Changes to a Minibinder for a Bacterial BFN Domain-Containing Protein

The target is a BFN domain-containing protein from bacteria, and the binder is a minibinder of 71 residues.

Target sequence: MQEMVIYGVSFDLVGKQPIVLLKTADGNKFLPIWIGHPEAAAILMKLQGASTPRPMTHDLVTDMLGQLDAQVVRITVTELKENTFFASITVQQDGSEIEIDSRPSDAIALAVRAEAPIFAADDVIEESAIEFEGEEVNEEEIVSEFKQFLEHVTPDEFAEAEGEEET

Starting binder sequence: NSKEKIKFYRKVYEKGVKLFKKLGIDVREILIDASPDPEEFARISGKSLEEALEFLAVHLYILFKIYKKYQ

A model of the two together, with the target as the first chain:
């Protein structure tokens, strides 16, 4: 199990589906999790410090837990099964911990509101995370990967566009 | 050092932007929480130029790697 930080939220390149990127706190591994638009908005709204005149769903859930004297103490992305990520919300109430099954998107939205740490299981990271080597990988290798990708997807377009890139 | 990191991330980011443009992908449409102009992003976000370029370069590279992996 490794602690994660939210690196960012973006769209994927093809389907325009929102992705939250989690990064290992002490490393260079990036765990992409595809999420819904409402959950992406909920995460971004909190990260950007935005407020609304009425509590939205994740704000309401946070308020409900508070009224019940319950605290979100962590969330964990626990497994990937058949292309679906699972998460657990750990709530402390009356000195006891309660585990609540959740979509990662909702768990993350609650974690940012509770300022609770985010974790991912080692096997989820091993299976799904993408590593960025930083200075160990030189710019020419990265640029070469970009060019090879272009040739793979659009060989004729790459040949024509290469002249434009060089000018 | 910071100068070398800026140079590295700037080149990666700029090449990535050009590559995606050739594919018909405008990075402004996929970057939700950042400005595509590194100097502007640094100013608005309060990041150093190094941090802004690192974020932009790494983010774009990771999105590219995701696309390769799941295509």
């Amino acid at each position: 199990m490794q602690e994660m930080v939210i690196y960012g939220v973006s769209f994927d390149l093809v389907g325009k589906q929102p992705i939250v990127l989690l990064k290992t706190a002490d490393g260079n591994k990036f765990l992409p999790i595809w999420i819904g638009h409402p959950e992406a908005a909920a995460i971004l709204m909190k990260l950007q410090g935005a407020s609304t005149p009425r509590p939205m769903t994740h704000d309401l859930v946070t308020d409900m837990l508070g009224q019940l004297d319950a605290q979100v103490v962590r969330i964990t992305v626990t497994e990937l099964k058949e292309n679906t990520f699972f998460a657990s919300i750990t709530v402390q109430q009356d000195g006891s911990e309660i585990e609540i099954d959740s979509r990662p998107s909702d768990a993350i939205a609650l974690a940012v509101r509770a300022e609770a740490p985010i974790f991912a299981a080692d096997d989820v990271i091993e299976e799904s995370a993408i590593e960025f080597e930083g200075e160990e990988v030189n710019e020419e290798e990265i640029v070469s990967e970009f060019k090879q990708f272009l040739e793979h997807v659009t060989p004729d377009e790459f040949a024509e566009a290469e002249g434009e890139e060089e000018t | 050092n910071s100068k070398e990191k800026i140079k590295f991330y700037r080149k990666v980011y700029e090449k990535g932007v050009k590559l995606f443009k050739k594919l018909g992908i405008d990075v402004r449409e996929i970057l939700i929480d950042a400005s595509p102009d590194p100097e502007e992003f640094a100013r608005i976000s309060g990041k150093s130029l190094e941090e802004a370029l690192e974020f932009l370069a790494v983010h774009l590279y990771i999105l590219f790697k995701i696309y390769k992996k799941y295509q």

The structures and the binding effects described here all came from computation; none was measured. Each round altered the template, meaning the best design so far, which at first was the starting binder.

Round 1, V58A: a better binder, by prediction. Position 58 lies on helix 3 of the binder, where V58 sat against target residues Y7, F30 and F132. A58 still met all three. Around it, the binder's F8 and V12 gained contact with target F132, and Y9 with target G134, while D33 lost a hydrogen bond to the backbone of target V9. The smaller side chain possibly left helix 1 more room to approach F132. V58A entered the template.

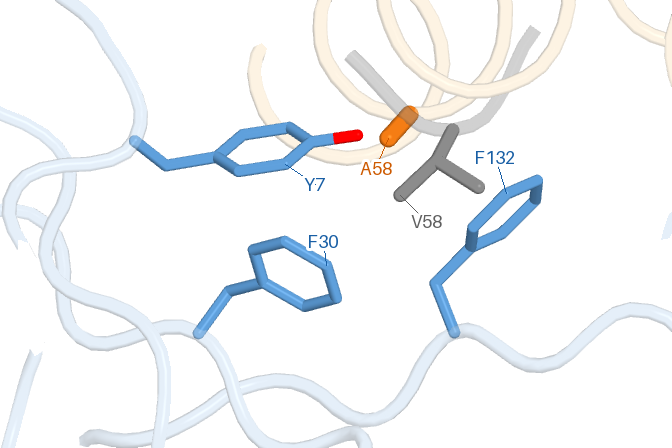
V58A on binder helix 3, with the old side chain in gray, the new one in orange and target residues Y7, F30 and F132 in blue. These views use one predicted model apiece and draw its polar contacts as dashes; the text counts only contacts that most of the models share.

Round 2 changed two neighbors near the end of helix 1, K22Q/L23N. Provided K22Q/L23N is present, the binder's hold on the target is predicted to loosen greatly. In the template, K22 lay against target L150, and L23 was buried against target F149 and V153. Neither replacement kept a lasting contact with the target. Asparagine is polar and a poor substitute for leucine beside such greasy residues, which probably contributed, but the pair was tested together and the blame cannot be divided. The template stayed as it was.

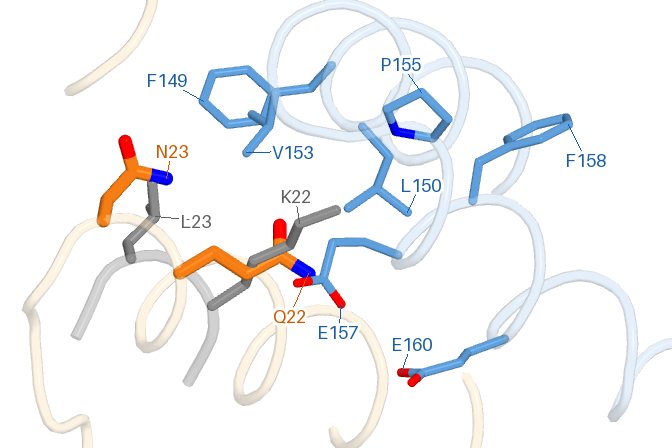
K22Q and L23N on binder helix 1, near target residues F149, L150, V153, P155, E157, F158 and E160.

Round 3 joined a loop change to one near the binder's C-terminus, I32M/Y70V. Relative to the template, I32M/Y70V is predicted to disfavor complex formation with the target. M32 touched the same target residues as I32 had: V9, S10, F11 and L44. At position 70 more was lost, since Y70 had rested on target W34, whereas V70 made only slight contact with target V14. Losing an aromatic partner for W34 may have hurt, though the round does not separate the two changes. Neither was kept.

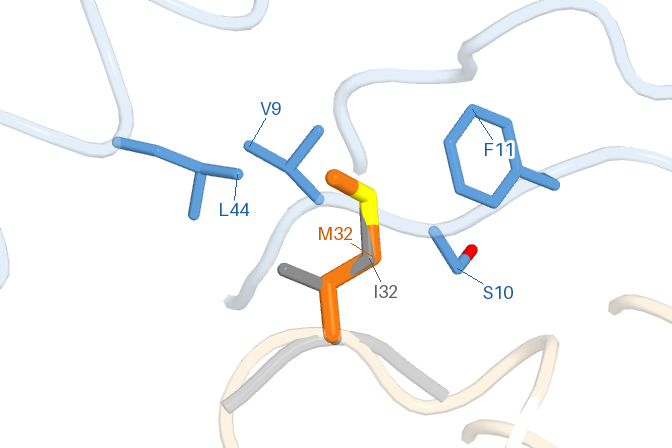
I32M in the binder loop, beside target residues V9, S10, F11 and L44.

Round 4 was Y9F, on helix 1. The Y9F variant's predicted binding to the target parallels the template's. Both side chains lay against target F132 and G134, and the tyrosine's hydroxyl had made no hydrogen bond to the target in the template. The ring was therefore probably the part that mattered here, and it was present in both. The template kept Y9.

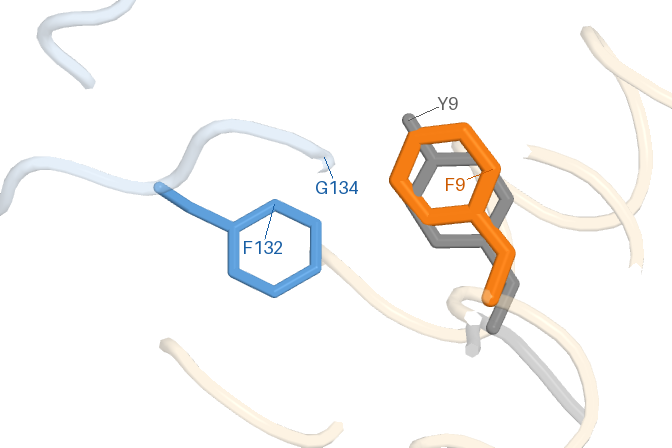
Y9F on binder helix 1, with target residues F132 and G134.

Round 5, V12M: a much worse binder, by prediction. V12 faces the target from the middle of helix 1, where it met F132, I142 and F146. M12 kept the first two but lost F146, and the binder's F8 and Y9 both lost their contact with target F132. Methionine is also hydrophobic, so the trouble was more likely its greater length and flexibility than its polarity. V12 stayed in the template.

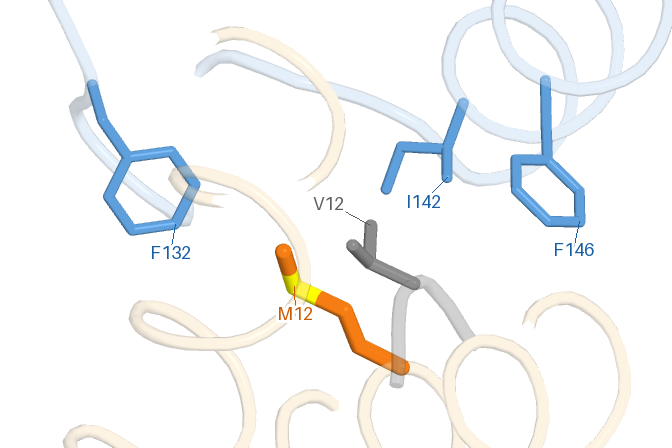
V12M on binder helix 1, with target residues F132, I142 and F146.

Round 6 returned to the loop with I32V alone. Provided I32V is present, the binder's hold on the target is predicted to loosen. V32 still reached target V9, F11 and L44 but no longer S10. Elsewhere, a hydrogen bond from the backbone of the binder's F55 to target Y7 disappeared. Valine is one carbon shorter than isoleucine and probably filled this spot less well. I32 remained.

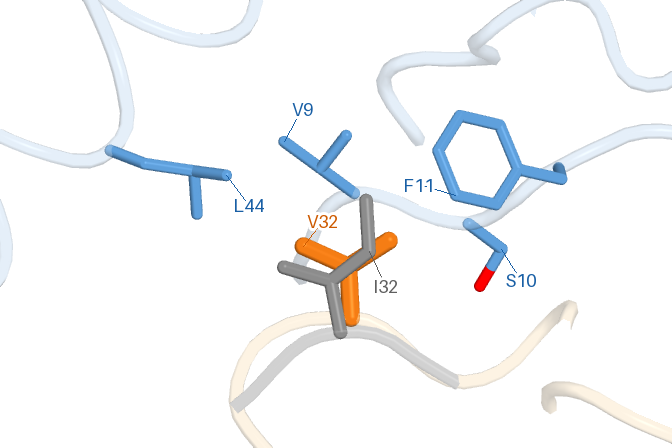
I32V in the binder loop, with target residues V9, S10, F11 and L44.

Round 7 was K22E, again near the end of helix 1. Relative to the template, K22E is predicted to strongly disfavor complex formation with the target. K22 had lain along target L150, a contact that E22 all but gave up. The change also reversed the charge beside a stretch of the target rich in acids, including E157, E160 and E162, so repulsion is a plausible cause. K22 was retained.

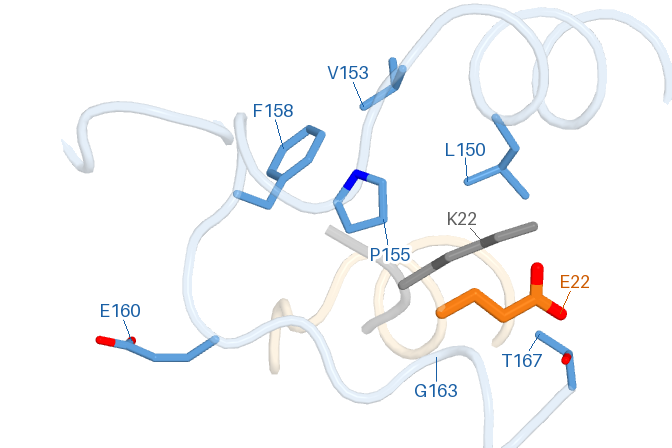
K22E on binder helix 1, near target residues L150, V153, P155, F158, E160, G163 and T167.

Round 8 combined two changes on helix 3, L63Q/K65R. The L63Q/K65R variant's predicted binding to the target underperforms the template's. Q63 kept L63's contact with target L13 and added hydrogen bonds to S10 and to the backbone of F11. R65 still lay on target I130, as K65 had, but the salt bridge between K65 and target E145 was gone. That loss may have outweighed the new hydrogen bonds, although the effects of the two changes remain entangled. Both were dropped.

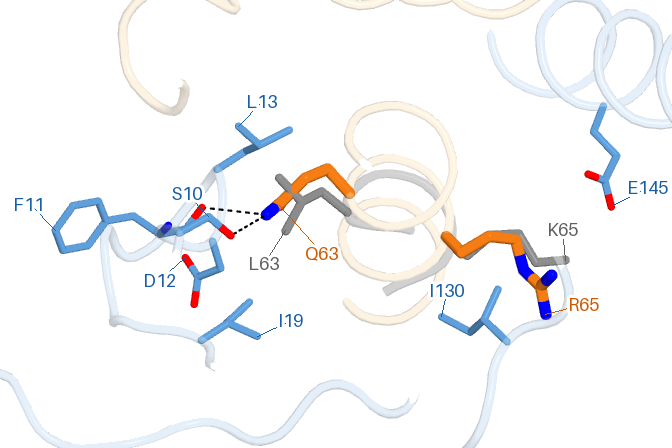
L63Q and K65R on binder helix 3, with target residues S10, F11, D12, L13, I19, I130 and E145.

Round 9, E54L: a better binder, by prediction. E54, at the start of helix 3, had made only glancing contact with target Y7 and F132. In the variant the binder settled into a somewhat different pose, with L54 against target E139, E140 and V143. The binder's K5 formed a salt bridge with target E140, Y9 a hydrogen bond to that same residue, and F8 moved from F132, G134 and E139 to K147. Leucine offers V143 a hydrophobic partner and removes a negative charge from an acidic neighborhood, a likely reason for the gain. E54L joined V58A in the template.

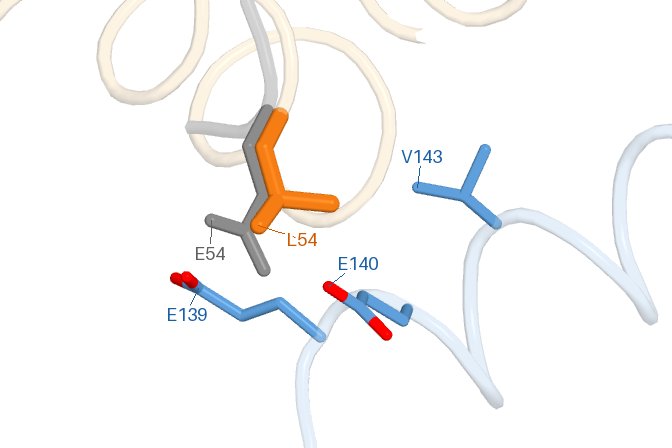
E54L on binder helix 3, with the old binder laid onto the new pose and target residues E139, E140 and V143 shown.

Round 10 was I66V, farther along helix 3. Provided I66V is present, the binder's hold on the target is predicted to stay about the same. Isoleucine and valine alike sat against target P32, W34 and I130. The two are similar in shape and equally greasy, so the loss of one carbon was apparently tolerated. The template kept I66.

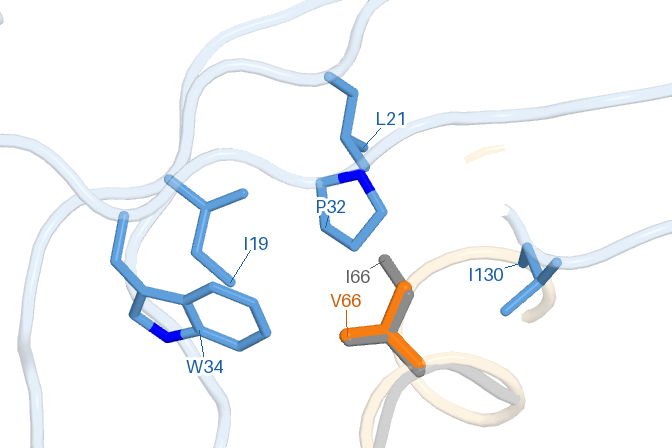
I66V on binder helix 3, with target residues I19, L21, P32, W34 and I130.

Round 11 was K65H. Relative to the template, K65H is predicted to strongly disfavor complex formation with the target. In the template's new pose, K65 paired with target E145 in a salt bridge, hydrogen-bonded to the backbone of E131 and lay against F132. H65 had none of these and touched only target I130. Histidine is mostly uncharged at neutral pH, which makes it a weak stand-in for lysine opposite an acid. K65 stayed.

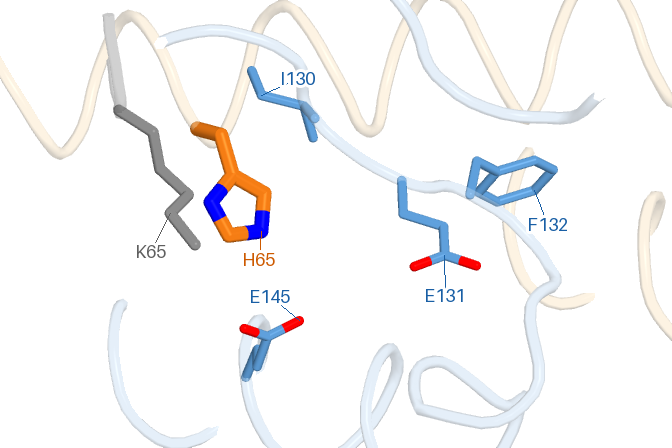
K65H on binder helix 3, with target residues I130, E131, F132 and E145.

Round 12 was D33Y, in the loop. The D33Y variant's predicted binding to the target roughly equals the template's. D33 had touched target G8 and V9 and hydrogen-bonded to the backbone of V9. Y33 gave these up and lay on target L44 instead. A polar contact was thus exchanged for a largely hydrophobic one, and the two may have balanced. D33 was left in place.

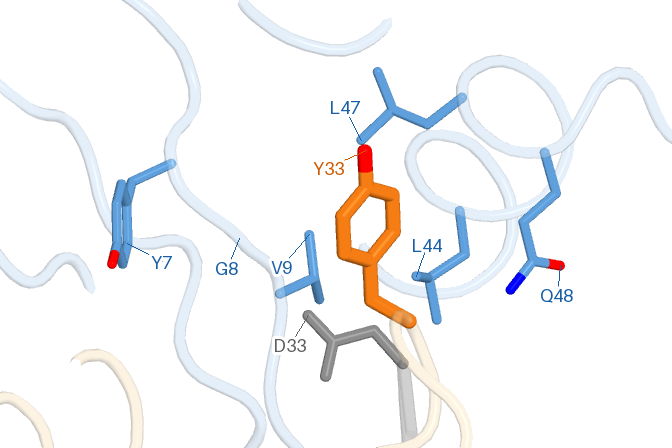
D33Y in the binder loop, with target residues Y7, G8, V9, L44, L47 and Q48.

Round 13, Y61L: a much worse binder, by prediction. Y61, on helix 3, had packed among target F132, I142, E145, F146 and F149 and hydrogen-bonded to E145. L61 kept four of those neighbors but lost F149, and with no hydroxyl it could not make the hydrogen bond. Tyrosine seems to suit this site because it joins an aromatic ring to a polar tip. The template kept it.

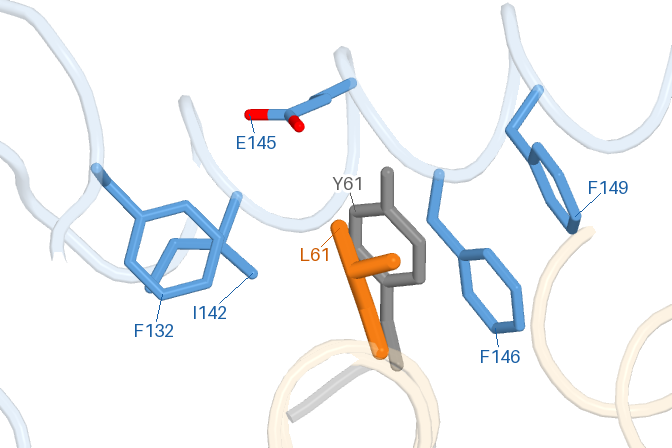
Y61L on binder helix 3, with target residues F132, I142, E145, F146 and F149.

Round 14 was A57S, also on helix 3. Provided A57S is present, the binder's hold on the target is predicted to remain much as it was. Both side chains rested on target V143. They are also close in size, so the added hydroxyl probably cost little. A57 remained.

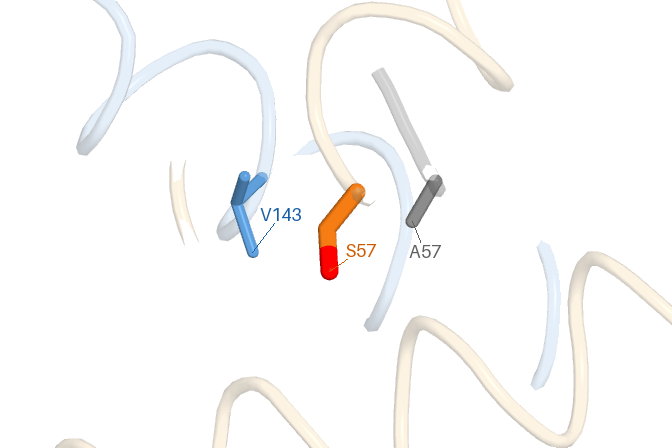
A57S on binder helix 3, with target residue V143.

Round 15 brought back I66V with a change beside it, I66V/Y67M. Relative to the template, I66V/Y67M is predicted to favor complex formation with the target. V66 kept its place against target P32, W34 and I130. Y67 had packed on target L13 and V14, while M67 had no lasting contact with the target, and the binder's F20 and L63 also lost L13. The contacts do not account for the gain. I66V alone had made no clear difference, so the benefit depended on Y67M, either by itself or in combination. Both changes entered the template.

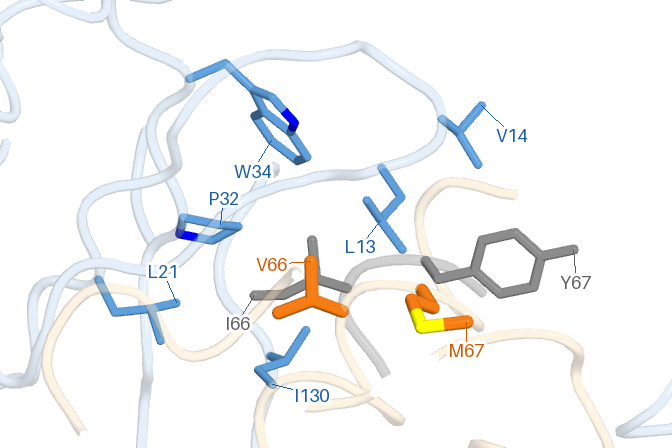
I66V and Y67M on binder helix 3, with target residues L13, V14, L21, P32, W34 and I130.

Round 16 was L19G, on helix 1. The L19G variant's predicted binding to the target underperforms the template's. L19 had been packed against target F146, L150 and F158; G19 retained only a faint touch on F158. Glycine has no side chain with which to fill a hydrophobic site, and it also tends to loosen a helix. L19 was kept.

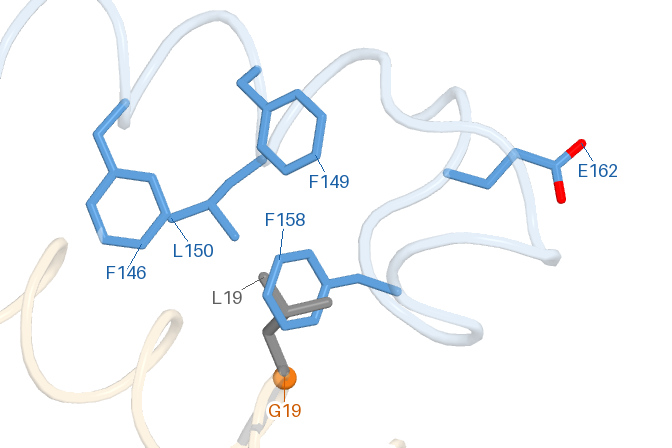
L19G on binder helix 1, with target residues F146, F149, L150, F158 and E162.

Round 17, K65E: a much worse binder, by prediction. K65 again had its salt bridge to target E145, its hydrogen bond to the backbone of E131 and its contact with F132. For E65 the modelling gave no placement reliable enough to read contacts from. Even so, a negative charge facing E145, with E131 close by, would be expected to repel. The template was unchanged.

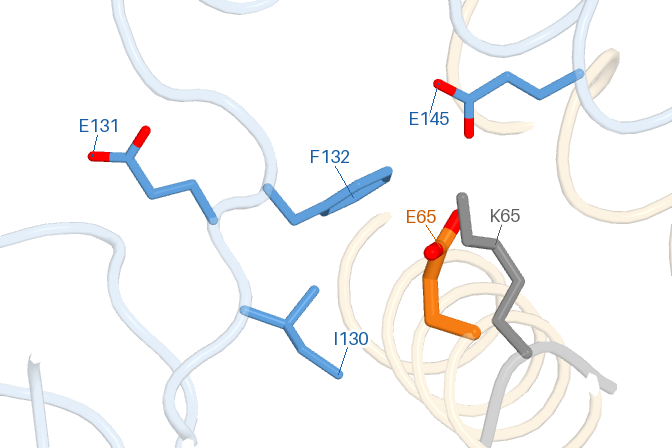
K65E on binder helix 3, with target residues I130, E131, F132 and E145.

The best design overall was therefore the one from round 15, carrying V58A, E54L, I66V and Y67M. It is predicted to bind far better than the starting binder.

Final binder sequence: NSKEKIKFYRKVYEKGVKLFKKLGIDVREILIDASPDPEEFARISGKSLEEALLFLAAHLYILFKVMKKYQ

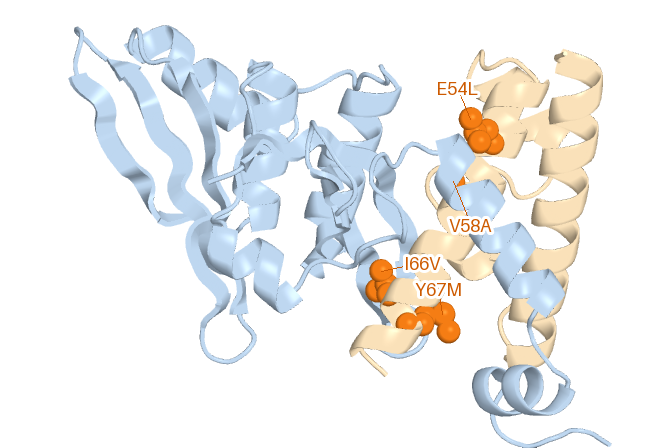
The whole final complex, with the target in pale blue, the binder in pale orange and the side chains that differ from the start as orange spheres.

Taken together, the predictions favor a binder that offers this target a greasy face edged with well-placed positive charge. On helix 1, position 12 wants a compact valine against I142 and F146, and position 19 a leucine among F146, L150 and F158. Position 23 probably also wants a hydrophobic residue, though it was tested only alongside K22Q. In the loop, isoleucine at 32 suits the V9 to F11 strand; valine was worse, and methionine was tried only with Y70V. On helix 3, Y61 supplies both a ring and a hydrogen bond to E145, a small alanine is favored at 58, and leucine is favored over glutamate at 54. Lysine at 65 looks hardest to replace: histidine and glutamate were much worse, and arginine, tried with L63Q, did not help. Positions 9, 33, 57 and 66 tolerated the single changes tried there. What to avoid above all is negative charge facing the target's acidic residues, as at 22 and 65, followed by polar or missing side chains where its phenylalanines and leucines need cover.